An arginine in a loop near the C terminus marks this site on the small subunit of p-cumate dioxygenase (CmtAc) from Spongiibacteraceae. Nearby lie a strand, a hydrophobic stretch of loop and an arginine-rich helix. The binder was a 77-residue minibinder. All structures, and every gain, loss or lack of effect described here, were computed rather than measured.

Target sequence: MKNYKCVSDISKSDIEDFIVEESYLIDSWKLEEWYSLFSTGGSYLVPSTDIDYNSSPAENLFYIADDYFRLGERVKRLLKRNAHSEFPRSKVLHQNTNFRIISSDLDTLYASCNFLIHRTKIDTVKCFYGTAYYKFNVDGGEIKIKEKRLAMATEGLRKQGRISIIL

Starting binder: SPESAWRIIEAALSSDDLPITVEVLGPAIYVRDEDGKDILPDSMEIRRLSPDRLKVIIWFEYDGRDYRLSLLLERIQ

Predicted complex (target, then binder):
Amino acid sequence: MKNYKCVSDISKSDIEDFIVEESYLIDSWKLEEWYSLFSTGGSYLVPSTDIDYNSSPAENLFYIADDYFRLGERVKRLLKRNAHSEFPRSKVLHQNTNFRIISSDLDTLYASCNFLIHRTKIDTVKCFYGTAYYKFNVDGGEIKIKEKRLAMATEGLRKQGRISIIL
Amino acid sequence: SPESAWRIIEAALSSDDLPITVEVLGPAIYVRDEDGKDILPDSMEIRRLSPDRLKVIIWFEYDGRDYRLSLLLERIQ
Repeated sequence: MKNYKCVSDISKSDIEDFIVEESYLIDSWKLEEWYSLFSTGGSYLVPSTDIDYNSSPAENLFYIADDYFRLGERVKRLLKRNAHSEFPRSKVLHQNTNFRIISSDLDTLYASCNFLIHRTKIDTVKCFYGTAYYKFNVDGGEIKIKEKRLAMATEGLRKQGRISIIL
Repeated sequence: SPESAWRIIEAALSSDDLPITVEVLGPAIYVRDEDGKDILPDSMEIRRLSPDRLKVIIWFEYDGRDYRLSLLLERIQ
């Protein structure tokens, strides 16, 4: 296991392996382990498709705008036996491609990838796709997520409707 | 600086069995139970009807039941 001192120690290969493991955790419904990938104060964001993808949730309505506390509550809700929208659990598959390191500063690495996610429940299949933008930092020698931002490449949510799973 | 501010002009909950309050504070929407606790949504579906009107659909779970809240918002000029 690598021990990172700062973001300049993080390679593109490290980011690819991280996101591959993240997707495995989500698809396996190991959501508490997934939540542990976030830094304290981290955020999980899905902007609406009619605004600039890098807009602030402080200035715009988002489909999802979770701070660290709300993200933890989301994970708890999804793991309840009576979370109506995802009980029984959907079958979920993440496919990630086109990994990129965008830039870095002193304490943050900026990266992106494309995502394609299928969610199957009973006789319904929904597809979510677009670009995932990540801000990563290093904490306690580990890569952590400061921000995961899912920019949907769809025109609104008309076919997808509710986002009931972790993207 | 321009801050998006919205007011609720219509609200409809999928059933009559849950008392809630809905509050819009700047660009944020809060749904609260009768004790004032936050009810955290799955997501919001946002449909722009015009530059000054939004339809927002909020899905949430409360006490083991699934709810759908429909809001019509108007921009505060």

At the start, binder residues 42 to 48 formed a strand along the site, with Met44 pairing its backbone with target Tyr63. Binder Asp42 made salt bridges to target Arg77 and to Arg162, the loop arginine. Each round edited the parent sequence, the best design so far, and was compared with it.

## Round 1: Position 44

Met44Trp gave a predicted loss. The indole packed against target Phe62, Tyr63 and Ile64, but binder Pro41 and Asp42 lost their backbone hydrogen bonds to target Arg74, and Pro41 also let go of Arg77. The bulky ring probably found room at its neighbours' expense.

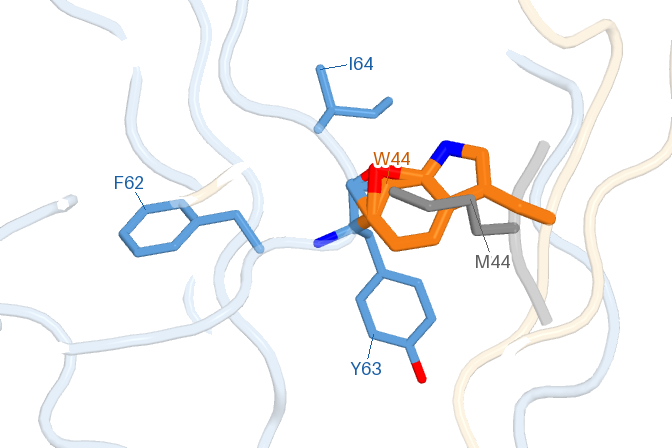
Met44Trp beside target Phe62, Tyr63 and Ile64, with the old side chain gray, the new one orange and the target's residues blue. Here and below, any dashes link polar atoms that lie close in one sampled model; the text counts only contacts that most of the models share.

## Round 2: Positions 42 and 46

With Asp42Met/Ile46Thr, predicted binding was reduced. Methionine rested on target Ser85 but had no charge to offer Arg77 or Arg162. The smaller, polar threonine gave up the isoleucine's packing on target Leu61, Phe62 and Tyr63. Either change could explain the result.

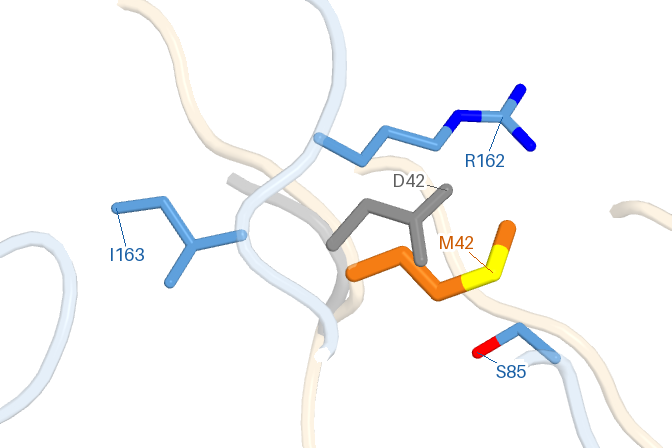
Asp42Met near target Ser85, Arg162 and Ile163.

## Round 3: Positions 40, 44, 46 and 47

Leu40Lys/Met44Ala/Ile46Val/Arg47Tyr led to a predicted loss. Tyrosine removed a like-charge pairing with target Arg158 and packed there, while alanine kept the backbone bond to target Tyr63. However, valine no longer reached target Phe62, and lysine, bringing positive charge to an arginine-rich helix, lost touch with Glu73 and Arg77. These costs seem to have outweighed the relief.

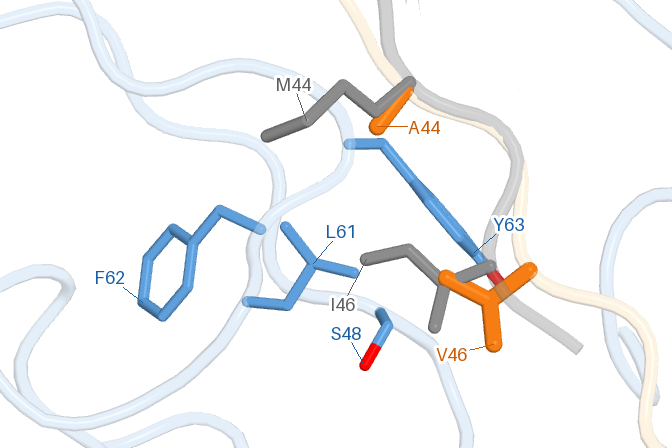
Ile46Val and Met44Ala with target Ser48, Leu61, Phe62 and Tyr63.

## Round 4: Positions 41, 43, 44 and 46

Pro41Arg/Ser43Asp/Met44Glu/Ile46Val caused a large predicted loss. The variant could not be placed reliably on the target, so its contacts are unknown. In the parent's geometry, the arginine would sit near target Arg74 and Arg77, and the acids beside Tyr63, Ile64 and Ile163. Repulsion and buried charge are plausible causes.

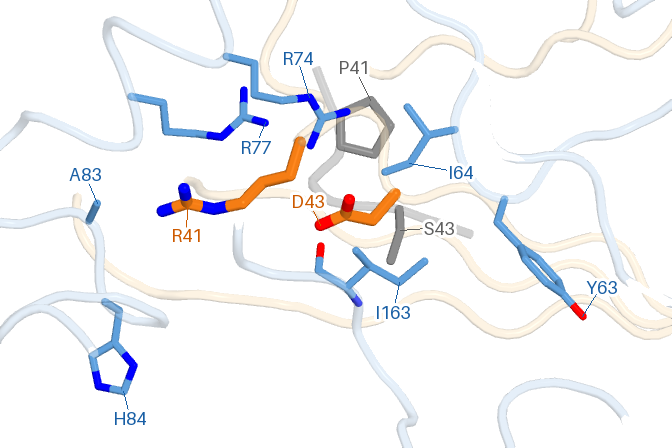
Ser43Asp and Pro41Arg laid onto the parent's pose, near target Ile64, Arg74, Arg77 and Ile163.

## Round 5: Positions 29, 42, 46 and 47

Predicted binding was reduced by Ile29Leu/Asp42Gly/Ile46Val/Arg47Tyr. Leucine preserved the contact with target Leu61, and tyrosine lay against target Arg158. Glycine, though, surrendered the aspartate's salt bridges, and valine held only target Tyr63. The binder shifted, perhaps because both ends of its strand had loosened.

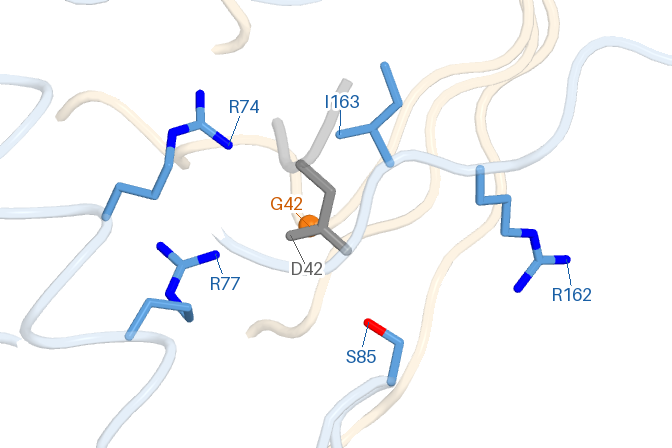
Asp42Gly with target Arg74, Arg77, Ser85 and Arg162.

## Round 6: Positions 38 and 68

Asp38Phe/Arg68Glu produced a predicted gain and became the parent sequence. Binder Asp38 had had no lasting partner, whereas phenylalanine packed on target Arg70, whose long side chain and flat guanidinium suit an aromatic ring. Binder Trp59 also picked up target Gly161. Glu68 made no stable contact, but making the binder more negative may have helped at this basic site, so the credit cannot be divided.

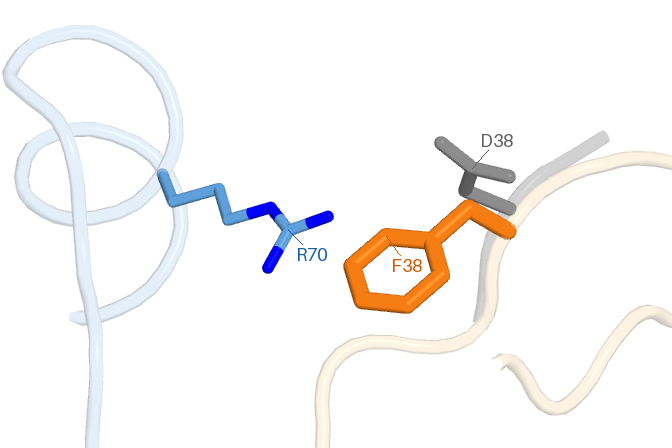
Asp38Phe beside target Arg70.

## Round 7: Positions 30, 42, 45 and 61

Tyr30Val/Asp42Phe/Glu45Asn/Glu61Lys brought a large predicted loss. Phenylalanine only grazed target Arg162, with none of the aspartate's polar bonds, and asparagine lost the glutamate's hydrogen bond to the backbone of target Leu157. Lysine reached target Ala83 and His84, while valine, like the tyrosine before it, hardly engaged target Arg70. The binder moved, plausibly for want of its acidic anchors.

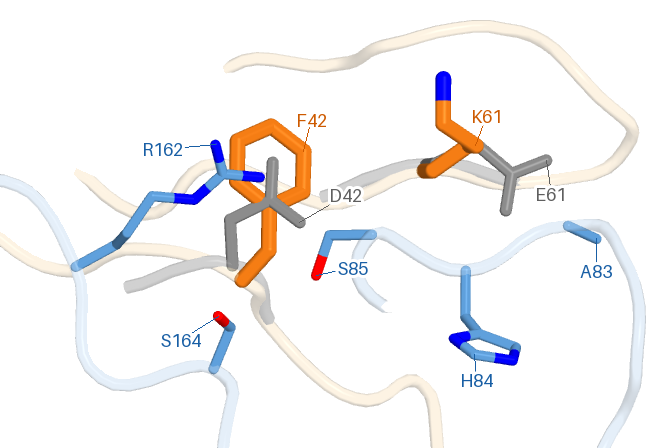
Asp42Phe and Glu61Lys near target Ala83, His84, Ser85 and Arg162.

## Round 8: Position 1

For Ser1Gly, the outcome was a large predicted loss. Neither residue had a lasting contact with the target, yet the binder shifted: its Leu40 left target Arg70, and its Pro27 moved from target Glu59 and Asn60 to Pro57 and Phe62. The contacts do not explain why so remote an edit mattered, which argues for caution in interpreting other shifts.

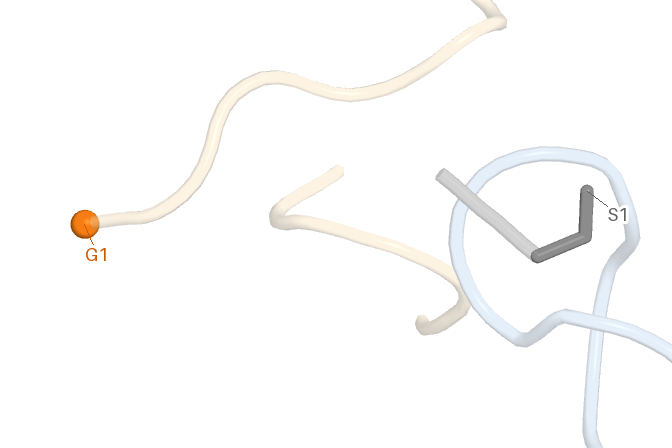
Ser1Gly, with no target residue close enough to be drawn.

## Round 9: Position 59

Trp59Ser sharply reduced predicted binding. The binder's indole had covered target Gly161 and Arg162. Serine reached neither, and the pose changed. As a lone edit, it suggests that a broad side chain is needed against this loop, although the tryptophan may also support the binder's own fold.

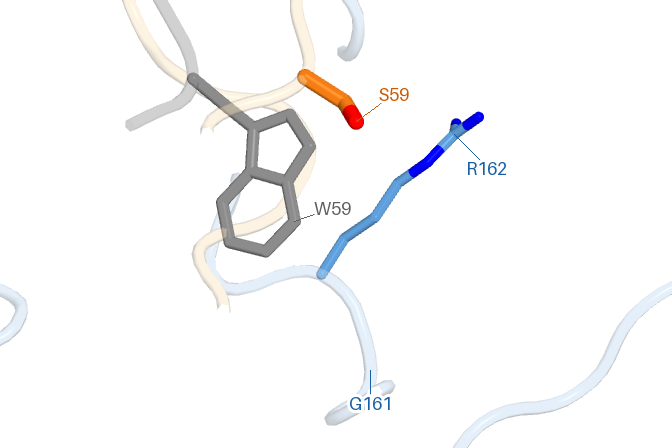
Trp59Ser with target Gly161 and Arg162.

## Round 10: Position 56

A large predicted loss followed Val56Trp. Valine had only brushed target Leu61, and tryptophan packed against it. But the binder was displaced, with its Phe38 leaving target Arg70 and its Leu40 leaving Arg74. The ring was probably too large to fit without disturbing the rest of the interface.

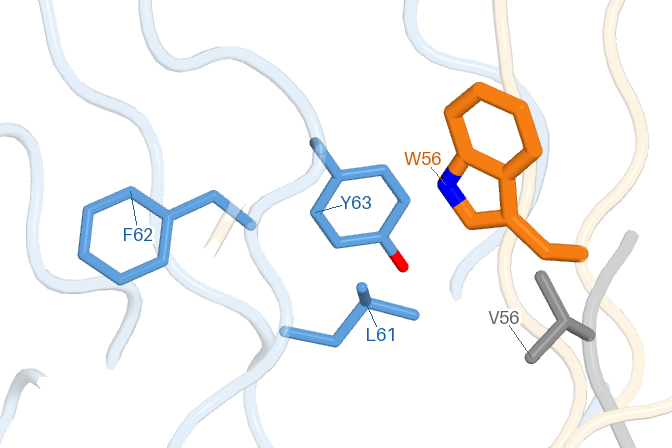
Val56Trp beside target Leu61, Phe62 and Tyr63.

## Round 11: Positions 1, 27, 45 and 61

Ser1Lys/Pro27His/Glu45Ile/Glu61Val reduced predicted binding. Histidine hydrogen-bonded to the backbone of target Pro57, Ala58 and Asn60. Isoleucine exchanged target Leu157 for Arg158, valine met target His84, and lysine found no partner. In the shifted pose, binder Phe38 and Leu40 both left target Arg70, so the new loop contacts apparently did not make up for a poorer hold on the helix.

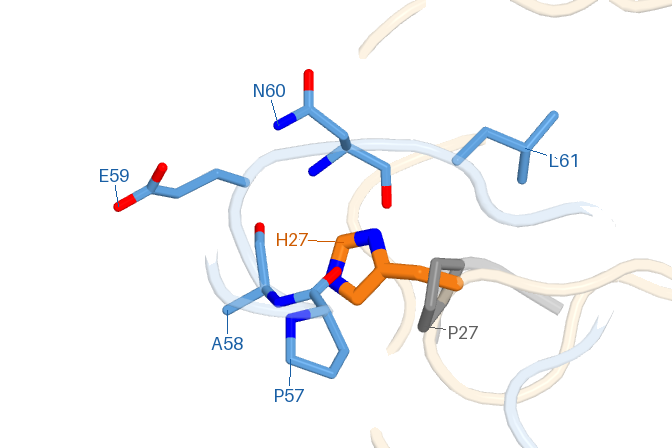
Pro27His along target Pro57, Ala58, Glu59, Asn60 and Leu61.

## Round 12: Positions 1, 38, 41 and 77

Ser1Gly/Phe38Asp/Pro41Ala/Gln77Asn came out as a predicted loss. The restored aspartate formed a salt bridge with target Arg70 in place of the ring's packing, but alanine lost the proline's backbone bonds to target Arg74 and Arg77. Proline may have held that binder loop in shape. Both terminal residues stayed clear of the target, though Ser1Gly had been costly alone and could account for the shift seen here.

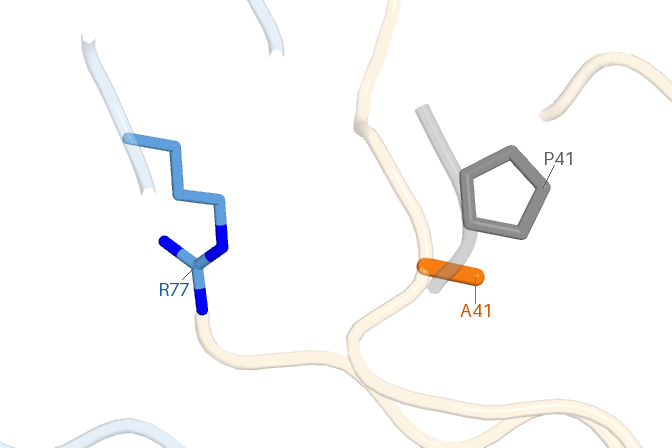
Pro41Ala near target Arg77.

## Round 13: Positions 47 and 54

Predicted binding fell with Arg47Ile/Leu54Arg. Isoleucine removed the positive charge beside target Arg158 but scarcely contacted it. The new arginine packed on target Leu61 and paired with Asp50, while binder Arg48 lost its own bridge to that aspartate. The salt bridge thus merely changed hands, and the contacts leave the loss largely unexplained.

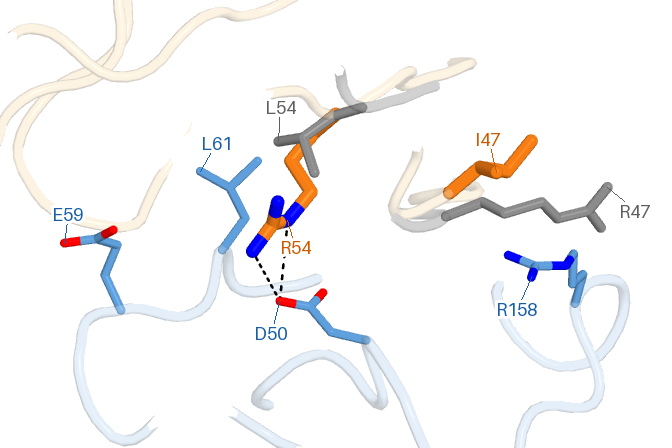
Leu54Arg and Arg47Ile with target Asp50, Glu59, Leu61 and Arg158.

## Round 14: Position 44

Met44Leu improved predicted binding and was carried into the parent sequence. The backbone pairing with target Tyr63 survived, and the side chain's packing moved from Tyr63 to Leu61. Leucine is compact and less flexible than methionine, and it probably suited this hydrophobic patch without the crowding that tryptophan seemed to cause.

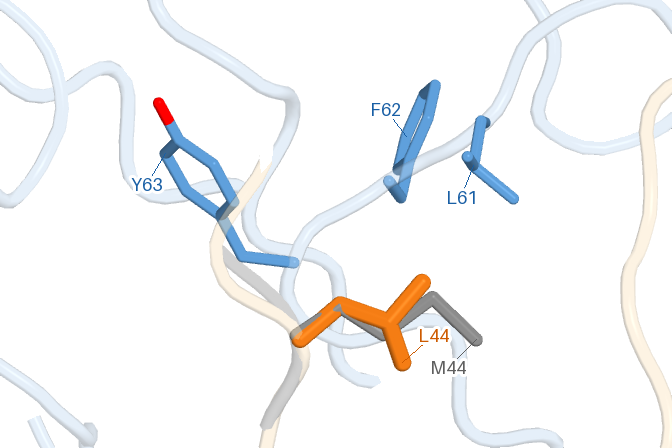
Met44Leu beside target Leu61, Phe62 and Tyr63.

## Round 15: Positions 29, 40, 42 and 44

Ile29Val/Leu40Ile/Asp42Ile/Leu44Ile resulted in a predicted loss. Valine still met target Leu61, but binder Ile40 lost target Arg70 and Arg77, and Ile42 packed on Arg77 without any salt bridge. Binder Ile44 no longer paired with target Tyr63. Branching close to the backbone may fit poorly here, though the missing carboxylate could be explanation enough.

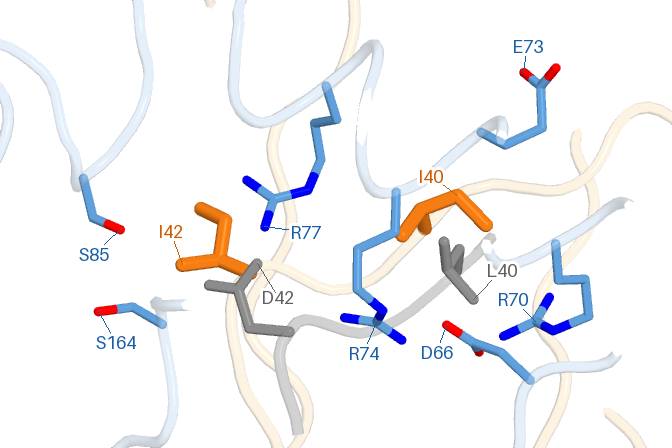
Asp42Ile and Leu40Ile with target Arg70, Glu73, Arg74, Arg77 and Ser85.

## Round 16: Positions 42 and 48

With Asp42Glu/Arg48Ile, predicted binding was greatly reduced. Glutamate kept the charge, yet in the shifted pose it only rested on target Ser85, bridging neither Arg77 nor Arg162. Isoleucine gave up the salt bridge to target Asp50. The aspartate's length may matter as well as its charge, but the two edits were not separated.

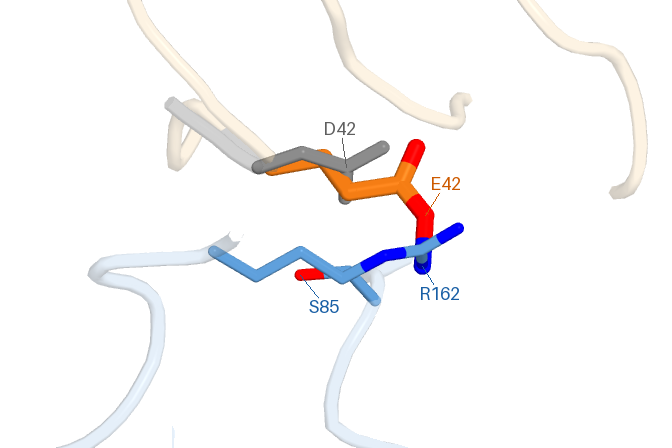
Asp42Glu near target Ser85 and Arg162.

## Round 17: Positions 5, 25, 26 and 38

Ala5Pro/Leu25Ile/Gly26Pro/Phe38Met gave a predicted gain, and all four edits were kept. Methionine spread across target Phe69, Arg70 and Glu73, where phenylalanine had met only Arg70. Both new prolines, replacing residues with no firm contact, packed on target Glu59, and Pro26 also met Leu61. Ile25 stayed off the target.

Binder Pro27 traded target Glu59 and Asn60 for a backbone bond to Phe62, and binder Leu44 left target Leu61. That Pro27 bond had also appeared in losing variants, so broader packing and stiffer loops, with the helix contacts intact, seem the likelier explanation.

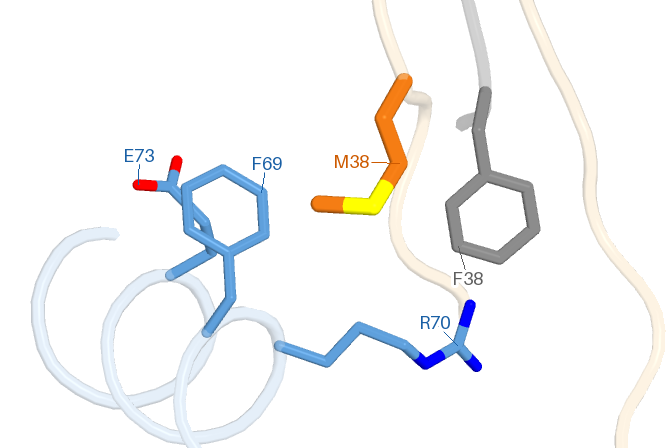
Phe38Met against target Phe69, Arg70 and Glu73.

## The resulting design

Round 17 yielded the best design, with a confidently modelled interface and a large predicted gain over the start. It carried Ala5Pro/Leu25Ile/Gly26Pro/Asp38Met/Met44Leu/Arg68Glu.

Final binder: SPESPWRIIEAALSSDDLPITVEVIPPAIYVRDEDGKMILPDSLEIRRLSPDRLKVIIWFEYDGRDYELSLLLERIQ

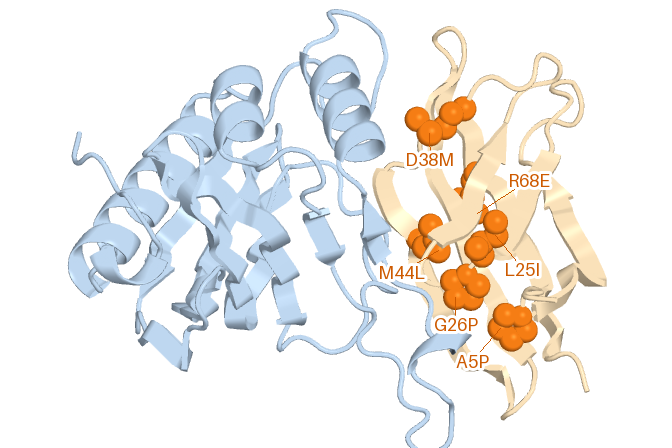
The whole final complex, with the target pale blue, the binder pale orange and the side chains that differ from the start as orange spheres.

## What this target wants

The predictions favor an aspartate at binder position 42, between target Arg77 and Arg162. Every variant replacing it fared worse, although always in company with other edits. Binder Trp59 and Asp66 complete the hold on Arg162, while Leu40, Pro41 and a sizeable nonpolar residue at 38 engage the target helix.

Along the binder strand, the models favor a small Ser43, a leucine at 44 with its backbone paired to target Tyr63, and an isoleucine at 46 covering target Leu61, Phe62 and Tyr63. Prolines at binder positions 5 and 26 appear to suit the surface around target Glu59.

The predictions disfavor tryptophan at binder positions 44 and 56, serine at 59 and, for unclear reasons, glycine at 1. On weaker evidence from combined edits, they also argue against shrinking position 46, adding positive charge at 40 or 41, and placing acids at 43 or 44. New contacts were favored only when the existing hold on the target's arginines survived.